Variants of a Minibinder Against Nucleotide Modification Associated Domain 1

The target is nucleotide modification associated domain 1.

Target sequence: MIDKYKIHNEICLNLHQTYVAKNTDYGDSFAKTRSEFPEAILIRLSDKFERIKSLYRKSDRQVKDESIEDTLLDLANYAIMEVVERRAMKRSDANDEPQHVSLPIQAKYTDNDEYPYR

Starting binder sequence: MSLSKKRKKKEKKQLRKGKKQKQAQKKEFKERAKKRGSSSKPAQDLLNEMDRTIKDYEDLIKEL

Every structure and every binding outcome below is a computer prediction; none of it was measured in an assay.

1. The first variant carries S39K, in the loop between the binder's two helices. The starting design has no reliably modelled placement on the target, so what Ser39 touches can't be read. Here's what S39K does to this binder: it raises predicted affinity, and the variant becomes the running best. Lys39 has no lasting contact with the target in the model, so the contacts don't explain the gain.

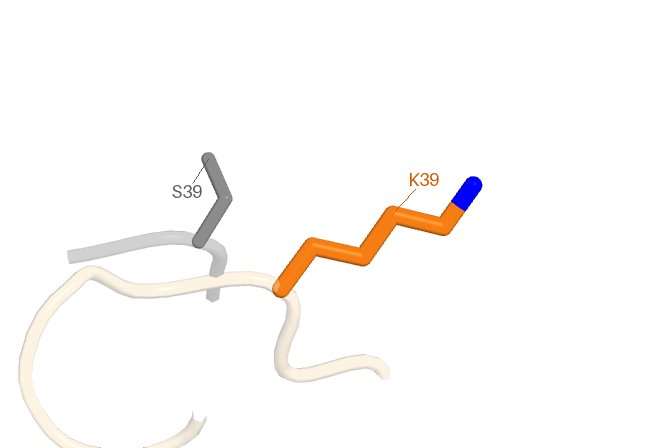
Close-up of S39K, with the old side chain in gray and the new one in orange; target residues would be blue, but none lies close enough to be drawn. The close-ups each come from a single predicted structure, whose polar contacts are dashed; the discussion ignores those that don't recur across predictions.

2. This variant combines F29Y in the first helix with L60F in the second. In the running best, binder Phe29 sits against target Phe37 and Ile43, and binder Leu60 against target Ser54 and Lys58. The predicted consequence for complex formation is a large loss, so the running best stays. The variant's own placement is too uncertain to read new contacts. Tyrosine's polar hydroxyl may suit the greasy Phe37 and Ile43 poorly, but the two substitutions can't be separated.

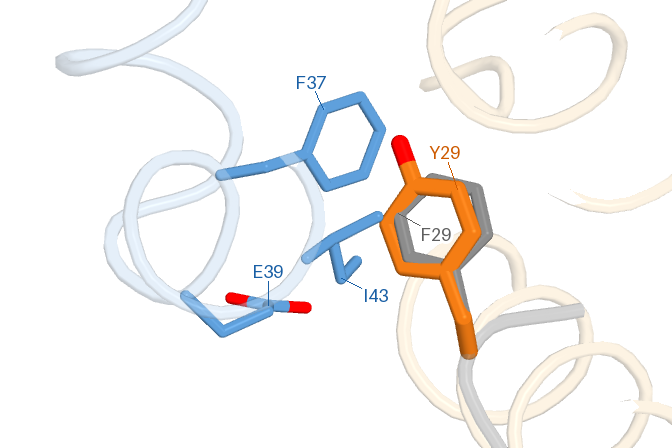
Close-up of F29Y, laid onto the earlier design's pose, near target Phe37, Glu39 and Ile43.

3. E11L replaces an acidic residue in the first helix with a greasy one. Glu11 has no lasting contact with the target in the running best. The predicted outcome of E11L is a large loss of binding to the target, and it isn't carried forward. No dependable placement emerges for Leu11, and the contacts don't explain the drop.

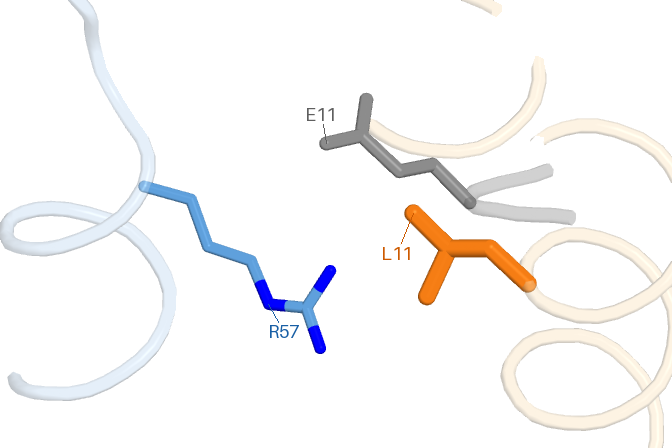
Close-up of E11L, with target Arg57 drawn.

4. F29Y returns, now with E63K near the end of the second helix. Binder Phe29 still rests on target Phe37 and Ile43, while binder Glu63 makes only slight contact with target Lys58. Logged: F29Y with E63K, predicted affinity for the target much worsened. The running best is kept. The new contacts can't be read with confidence. Lys63 would bring positive charge toward the positive Lys58, a possible cost on top of whatever F29Y does.

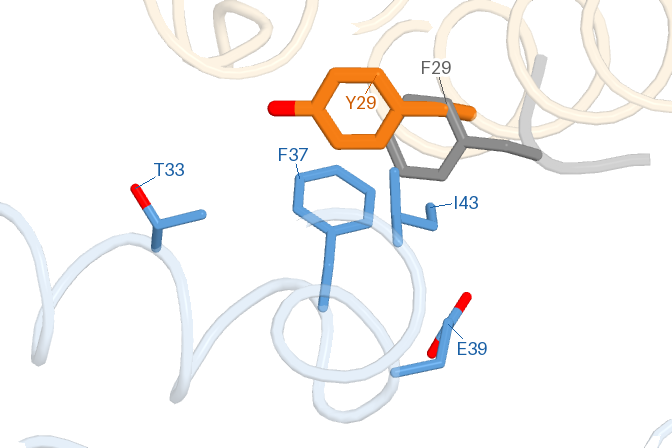
Close-up of F29Y in the variant that also carries E63K, near target Thr33, Phe37, Glu39 and Ile43.

5. The next variant pairs S38Y in the loop with M50G in the second helix. Binder Ser38 hydrogen-bonds to target Glu36, and binder Met50 packs against target Ile43. It seems that this variant binds the target far less strongly than the running best, by prediction, so it goes no further. Its placement is unclear. Glycine has no side chain to cover Ile43, which may contribute, though S38Y could matter as much.

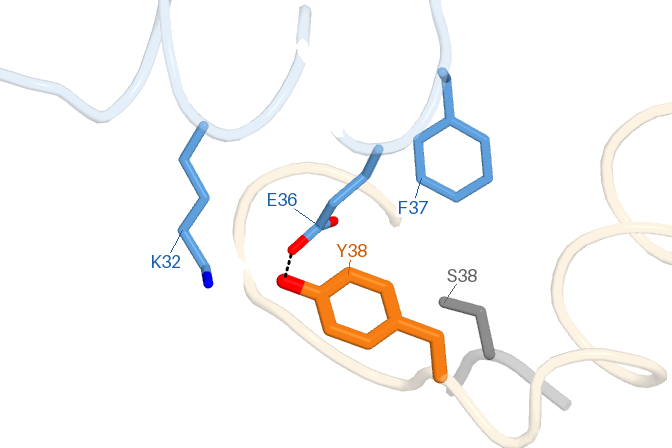
Close-up of S38Y, near target Lys32, Glu36 and Phe37.

6. S38N tests the same loop position alone. In the running best, binder Ser38 holds its hydrogen bond to target Glu36. Versus the running best, S38N is predicted to bind worse, and it is set aside. The model gives no trustworthy view of Asn38. Asparagine can also hydrogen-bond, so polarity alone doesn't account for the loss.

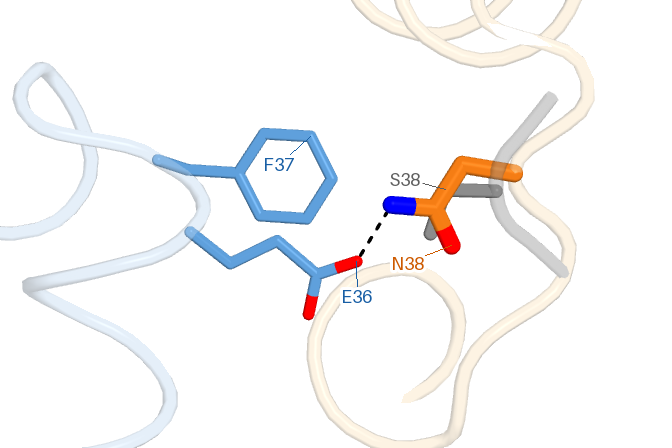
Close-up of S38N, near target Glu36 and Phe37.

7. Q25E and R32E both add negative charge to the first helix. Binder Gln25 packs against target Ile43; binder Arg32 lies against target Glu39 and forms a salt bridge with it. Here's what the pair does to this binder: it lowers predicted affinity, and the running best stands. New contacts can't be assigned. Glu32 would replace attraction to Glu39 with repulsion, a likely part of the loss, though Q25E may add to it.

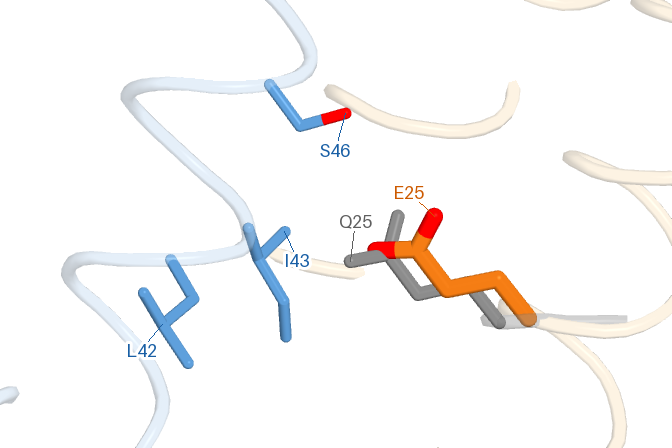
Close-up of Q25E, near target Leu42, Ile43 and Ser46.

8. K22M in the first helix comes with E49A in the second. Binder Lys22 hydrogen-bonds to target Ser46 and forms a salt bridge with target Asp47. Binder Glu49 pairs with target Arg44 but also lies near Asp47, which has the same charge. The predicted consequence for complex formation is a large loss, and the variant is dropped. Its placement is uncertain. Both substitutions remove a charge that had an opposite partner, which probably hurts, but the shares are unknown.

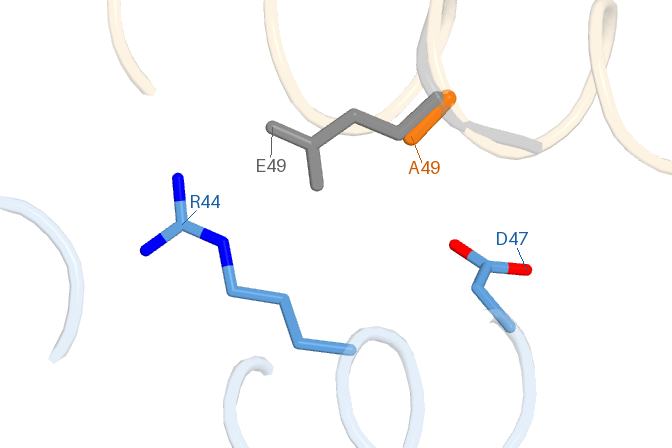
Close-up of E49A, laid onto the earlier design's pose, near target Arg44 and Asp47.

9. L46I changes only the shape of a greasy side chain in the second helix. Binder Leu46 packs against target Thr33, Phe37, Ala40 and Arg44. The predicted outcome of L46I is a loss of binding to the target, so Leu46 stays. Ile46 keeps Thr33, Phe37 and Ala40 but loses Arg44. Elsewhere, binder Lys22 loses its hydrogen bond to target Ser46 and binder Leu60 its packing on target Ser54, while binder Glu11 and Glu49 gain hydrogen bonds to target Lys58's backbone and target Tyr78. The poorer fit of the branched side chain may be the cause.

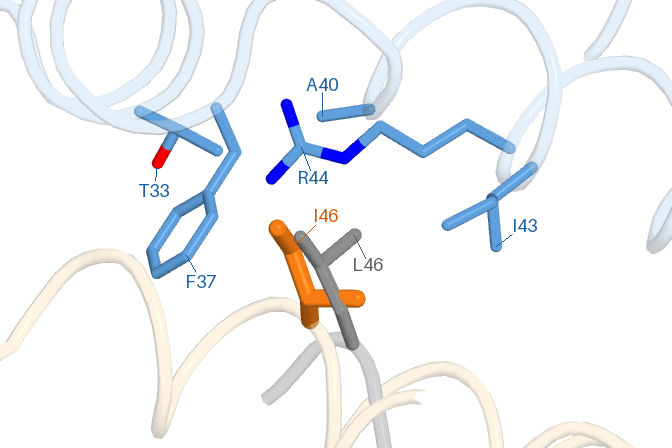
Close-up of L46I, near target Thr33, Phe37, Ala40, Ile43 and Arg44.

10. K22I and E49Q revisit two charged positions. In the running best, binder Lys22 bonds with target Ser46 and Asp47, and binder Glu49 forms a salt bridge with target Arg44 while sitting near the like-charged Asp47. Logged: K22I with E49Q, predicted affinity for the target worsened. Neither is carried forward. The new contacts are unresolved. Isoleucine can't replace lysine's charge, nor glutamine glutamate's, so lost salt bridges are a plausible reason.

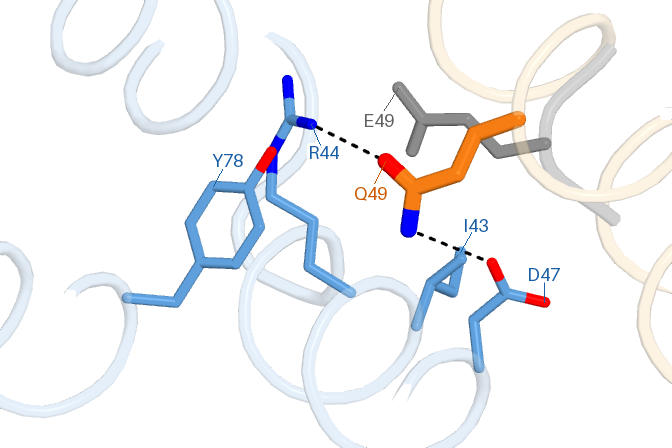
Close-up of E49Q, near target Ile43, Arg44, Asp47 and Tyr78.

11. R32M in the first helix joins S40K in the loop. Binder Arg32 packs against target Glu39 and forms a salt bridge with it, while binder Ser40 hydrogen-bonds to target Glu36. It seems that this variant binds the target far less strongly than the running best, again by prediction, and it is left behind. No clear placement is available. Methionine has no charge to offer Glu39, a likely cost, but S40K isn't isolated.

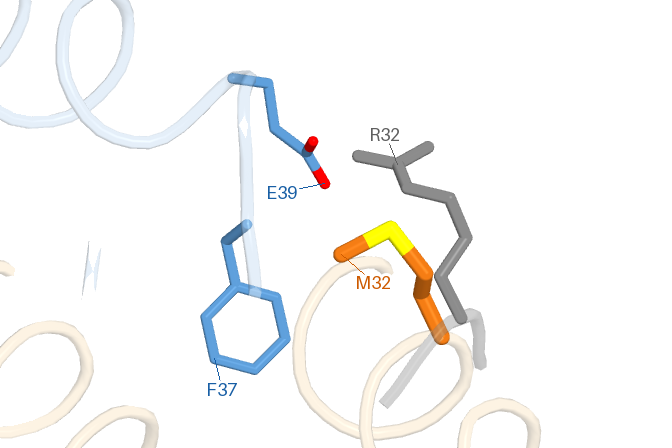
Close-up of R32M, near target Phe37 and Glu39.

12. A43V and L46I come together in the second helix. Binder Ala43 packs against target Phe37, and binder Leu46 against target Thr33, Phe37, Ala40 and Arg44. Versus the running best, the pair is predicted to bind far better, and it becomes the new running best. The binder settles differently: Val43 still covers Phe37, while Ile46 now packs only against Arg44. Binder Arg36, Ser38 and Glu49 gain packing on target Glu36, Phe37 and Asp47 respectively. Binder Lys22 and Ser40 lose hydrogen bonds to target Ser46 and Glu36, and binder Pro42 leaves Phe37. L46I alone was predicted to hurt, so the larger, greasier Val43 probably matters, by itself or through the pairing.

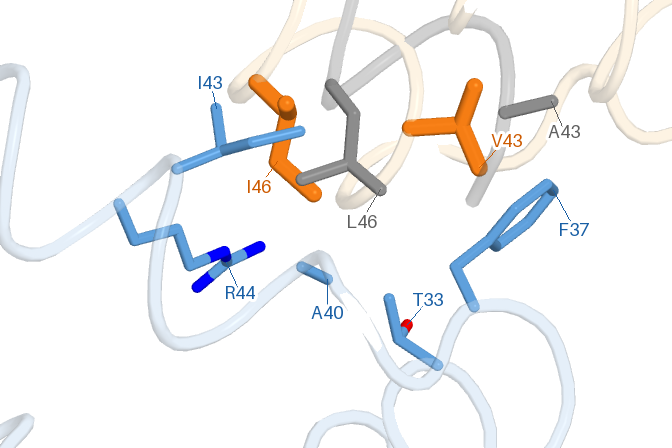
Close-up of A43V and L46I, near target Thr33, Phe37, Ala40, Ile43 and Arg44.

13. K62A removes a charge near the end of the second helix. Binder Lys62 has no lasting target contact. Here's what K62A does to this binder: it leaves predicted affinity about unchanged, and the running best keeps Lys62. Ala62 touches nothing steadily either, which fits the flat result.

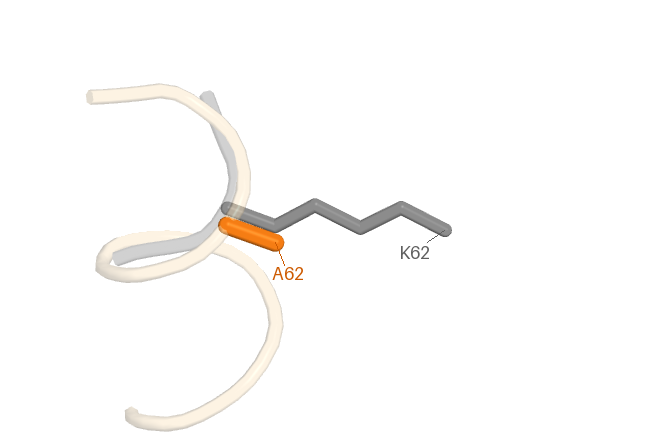
Close-up of K62A, with no target residue close enough to be drawn.

14. R36K swaps one positive side chain for another at the end of the first helix. Binder Arg36 hydrogen-bonds to the backbone of target Glu36 and packs against Glu36 and Phe37. The predicted consequence for complex formation is no real difference, and Arg36 is retained. Lys36 keeps the backbone hydrogen bond and the Phe37 contact, losing only the packing on Glu36. The preserved positive charge may explain the tolerance.

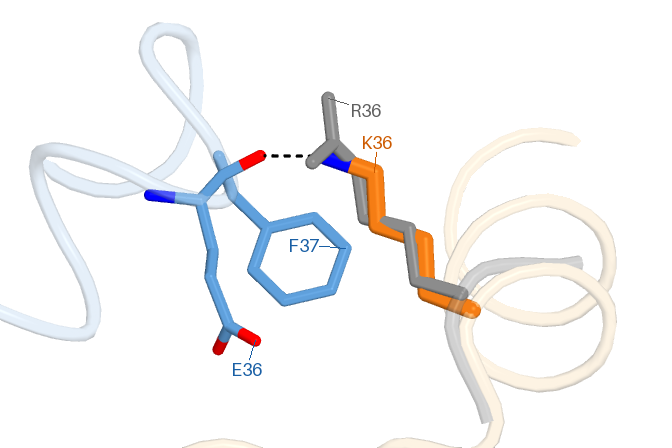
Close-up of R36K, near target Glu36 and Phe37.

15. D56E lengthens an acidic side chain in the second helix. Binder Asp56 packs against target Arg51 and Ser54 and forms salt bridges with target Arg51 and Lys58. The predicted outcome of D56E is a loss of binding to the target, so Asp56 remains. Glu56 keeps the Arg51 salt bridge and the Ser54 contact but loses the Lys58 salt bridge and the packing on Arg51. Binder Lys22 regains a hydrogen bond to target Ser46, evidently without making up the difference. The shorter acid seems to fit better.

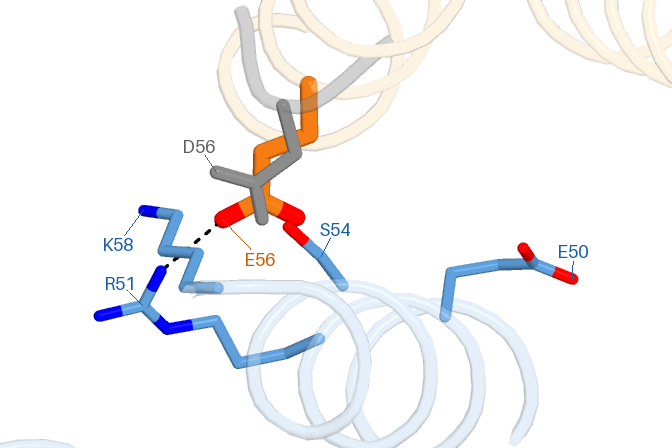
Close-up of D56E, near target Glu50, Arg51, Ser54 and Lys58.

16. E49H tests Glu49 alone, in the second helix. In the current running best, binder Glu49 packs against target Asp47 and forms a salt bridge with target Lys48. Logged: E49H, predicted affinity for the target much worsened. Glu49 is kept. His49 still packs against Asp47, but the Lys48 salt bridge is gone. Losing the negative charge is the likely reason.

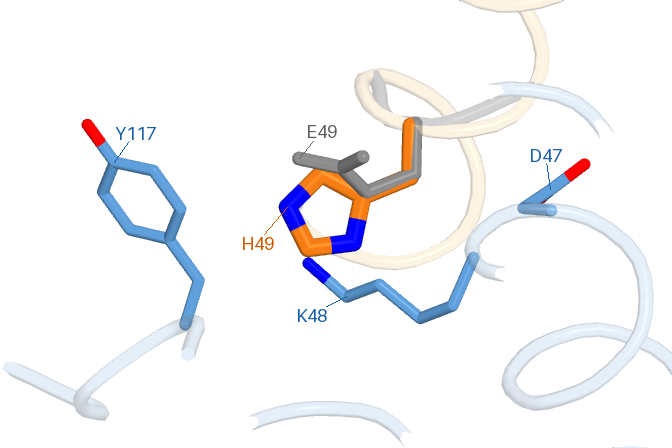
Close-up of E49H, with the old binder laid onto the new pose, near target Asp47, Lys48 and Tyr117.

17. F29M and I46V alter one greasy residue in each helix. Binder Phe29 covers target Phe37 and Ile43; binder Ile46 packs against target Arg44. It seems that this variant binds the target far less strongly than the running best, as modelled, and it isn't adopted. Met29 keeps Phe37 but loses Ile43, while Val46 keeps Arg44 and adds Ile43. Binder Ser38 gains a hydrogen bond to target Glu36, and binder Pro42 packs against target Ser29. Losing the aromatic ring at 29 may outweigh these gains, but the pair isn't separated.

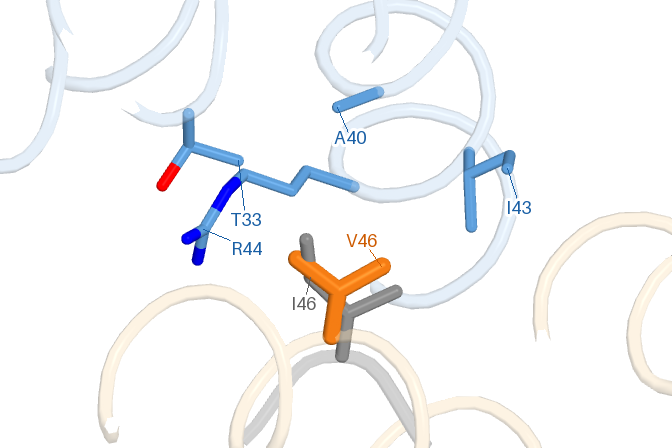
Close-up of I46V, near target Thr33, Ala40, Ile43 and Arg44.

18. K22Y in the first helix accompanies M50L in the second. Binder Lys22 forms a salt bridge with target Asp47. Binder Met50 packs against target Ile43, and its backbone hydrogen-bonds to Asp47. Versus the running best, this variant is predicted to bind far worse, and it is rejected. Tyr22 gains hydrogen bonds to target Ser46 and Glu50 and packs on Glu50; Leu50 keeps Met50's contacts and adds packing on Asp47. Binder Glu49 gains a salt bridge with target Arg44 but nears the like-charged Asp47, and binder Tyr57 packs against Glu50. The lost Lys22 charge is a plausible cost that the new contacts don't cover.

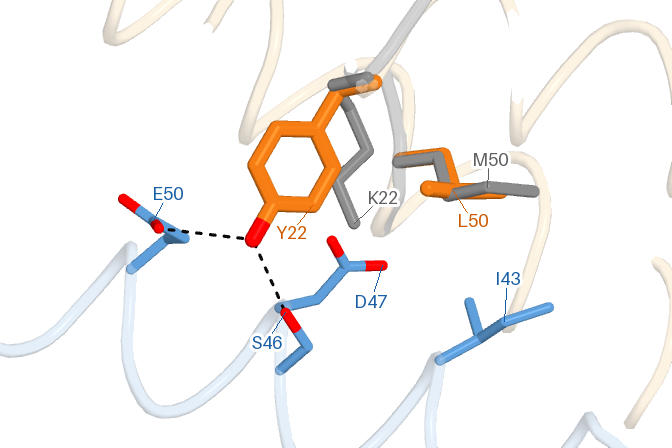
Close-up of K22Y and M50L, near target Ile43, Ser46, Asp47 and Glu50.

19. G18S in the first helix comes with S38N in the loop. Binder Gly18 has no lasting target contact, and binder Ser38 packs against target Phe37. Here's what the pair does to this binder: it raises predicted affinity, and the variant becomes the running best. Ser18 still touches nothing steadily; Asn38 keeps Phe37 and adds a hydrogen bond to target Glu36. That bond may help now because Ser38 no longer supplied it, as it did when S38N alone was predicted to hurt. G18S hasn't been isolated, so the credit stays open.

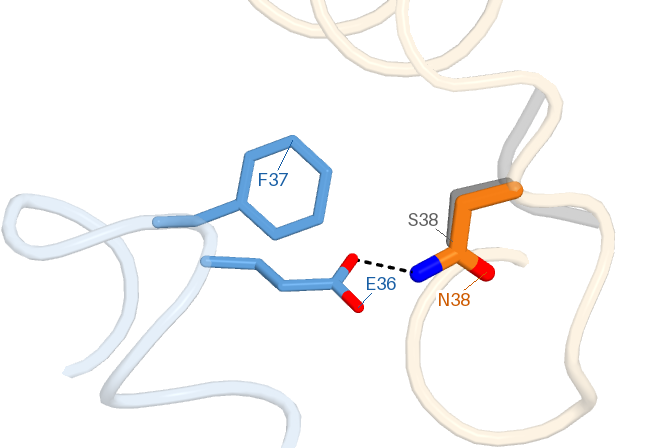
Close-up of S38N in the variant that also carries G18S, near target Glu36 and Phe37.

This last variant is the overall best, predicted to bind far better than the starting design. It carries G18S, S38N, S39K, A43V and L46I.

Final binder sequence: MSLSKKRKKKEKKQLRKSKKQKQAQKKEFKERAKKRGNKSKPVQDILNEMDRTIKDYEDLIKEL

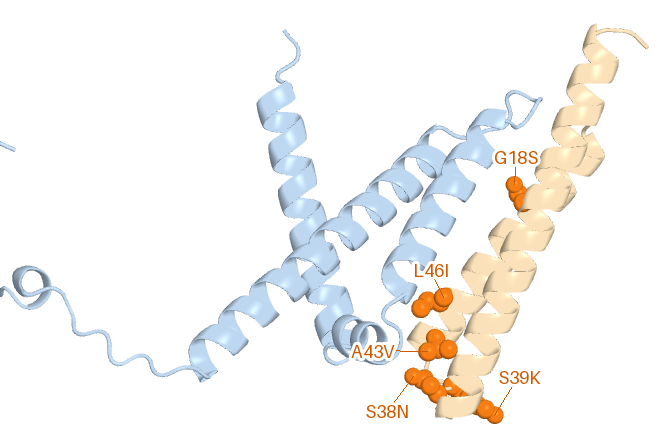
The whole final complex, with the target in pale blue, the binder in pale orange, and the side chains that differ from the start as orange spheres.

What this target wants from a binder, as far as the predictions go, is a greasy center flanked by matched charges. Target Phe37 and Ile43 form the center. The predictions favor an aromatic Phe29, a greasy Val43 and a Met50 there. Tyrosine and methionine at 29, and glycine and leucine at 50, appear only in losing variants, though always beside a second substitution. Ile46, against target Arg44, looks useful only alongside Val43.

Around that center, the predictions favor Lys22 facing target Asp47, Arg32 facing Glu39, Glu49 facing Lys48 and Asp56 facing Arg51. The evidence is firmest at 49 and 56, where single substitutions lower predicted affinity. At 22 and 32, every replacement loses, but always in company. Avoid removing or reversing these charges, and don't assume a longer acid will do at 56.

In the loop, Asn38 can reach target Glu36 and Phe37, but its value depends on the rest of the design. Lys39 helps for reasons the contacts don't show. Position 36 accepts arginine or lysine, and position 62 tolerates alanine. Lack of contact isn't a license to change a residue, though: E11L is predicted to cost a great deal at a position with no steady contact.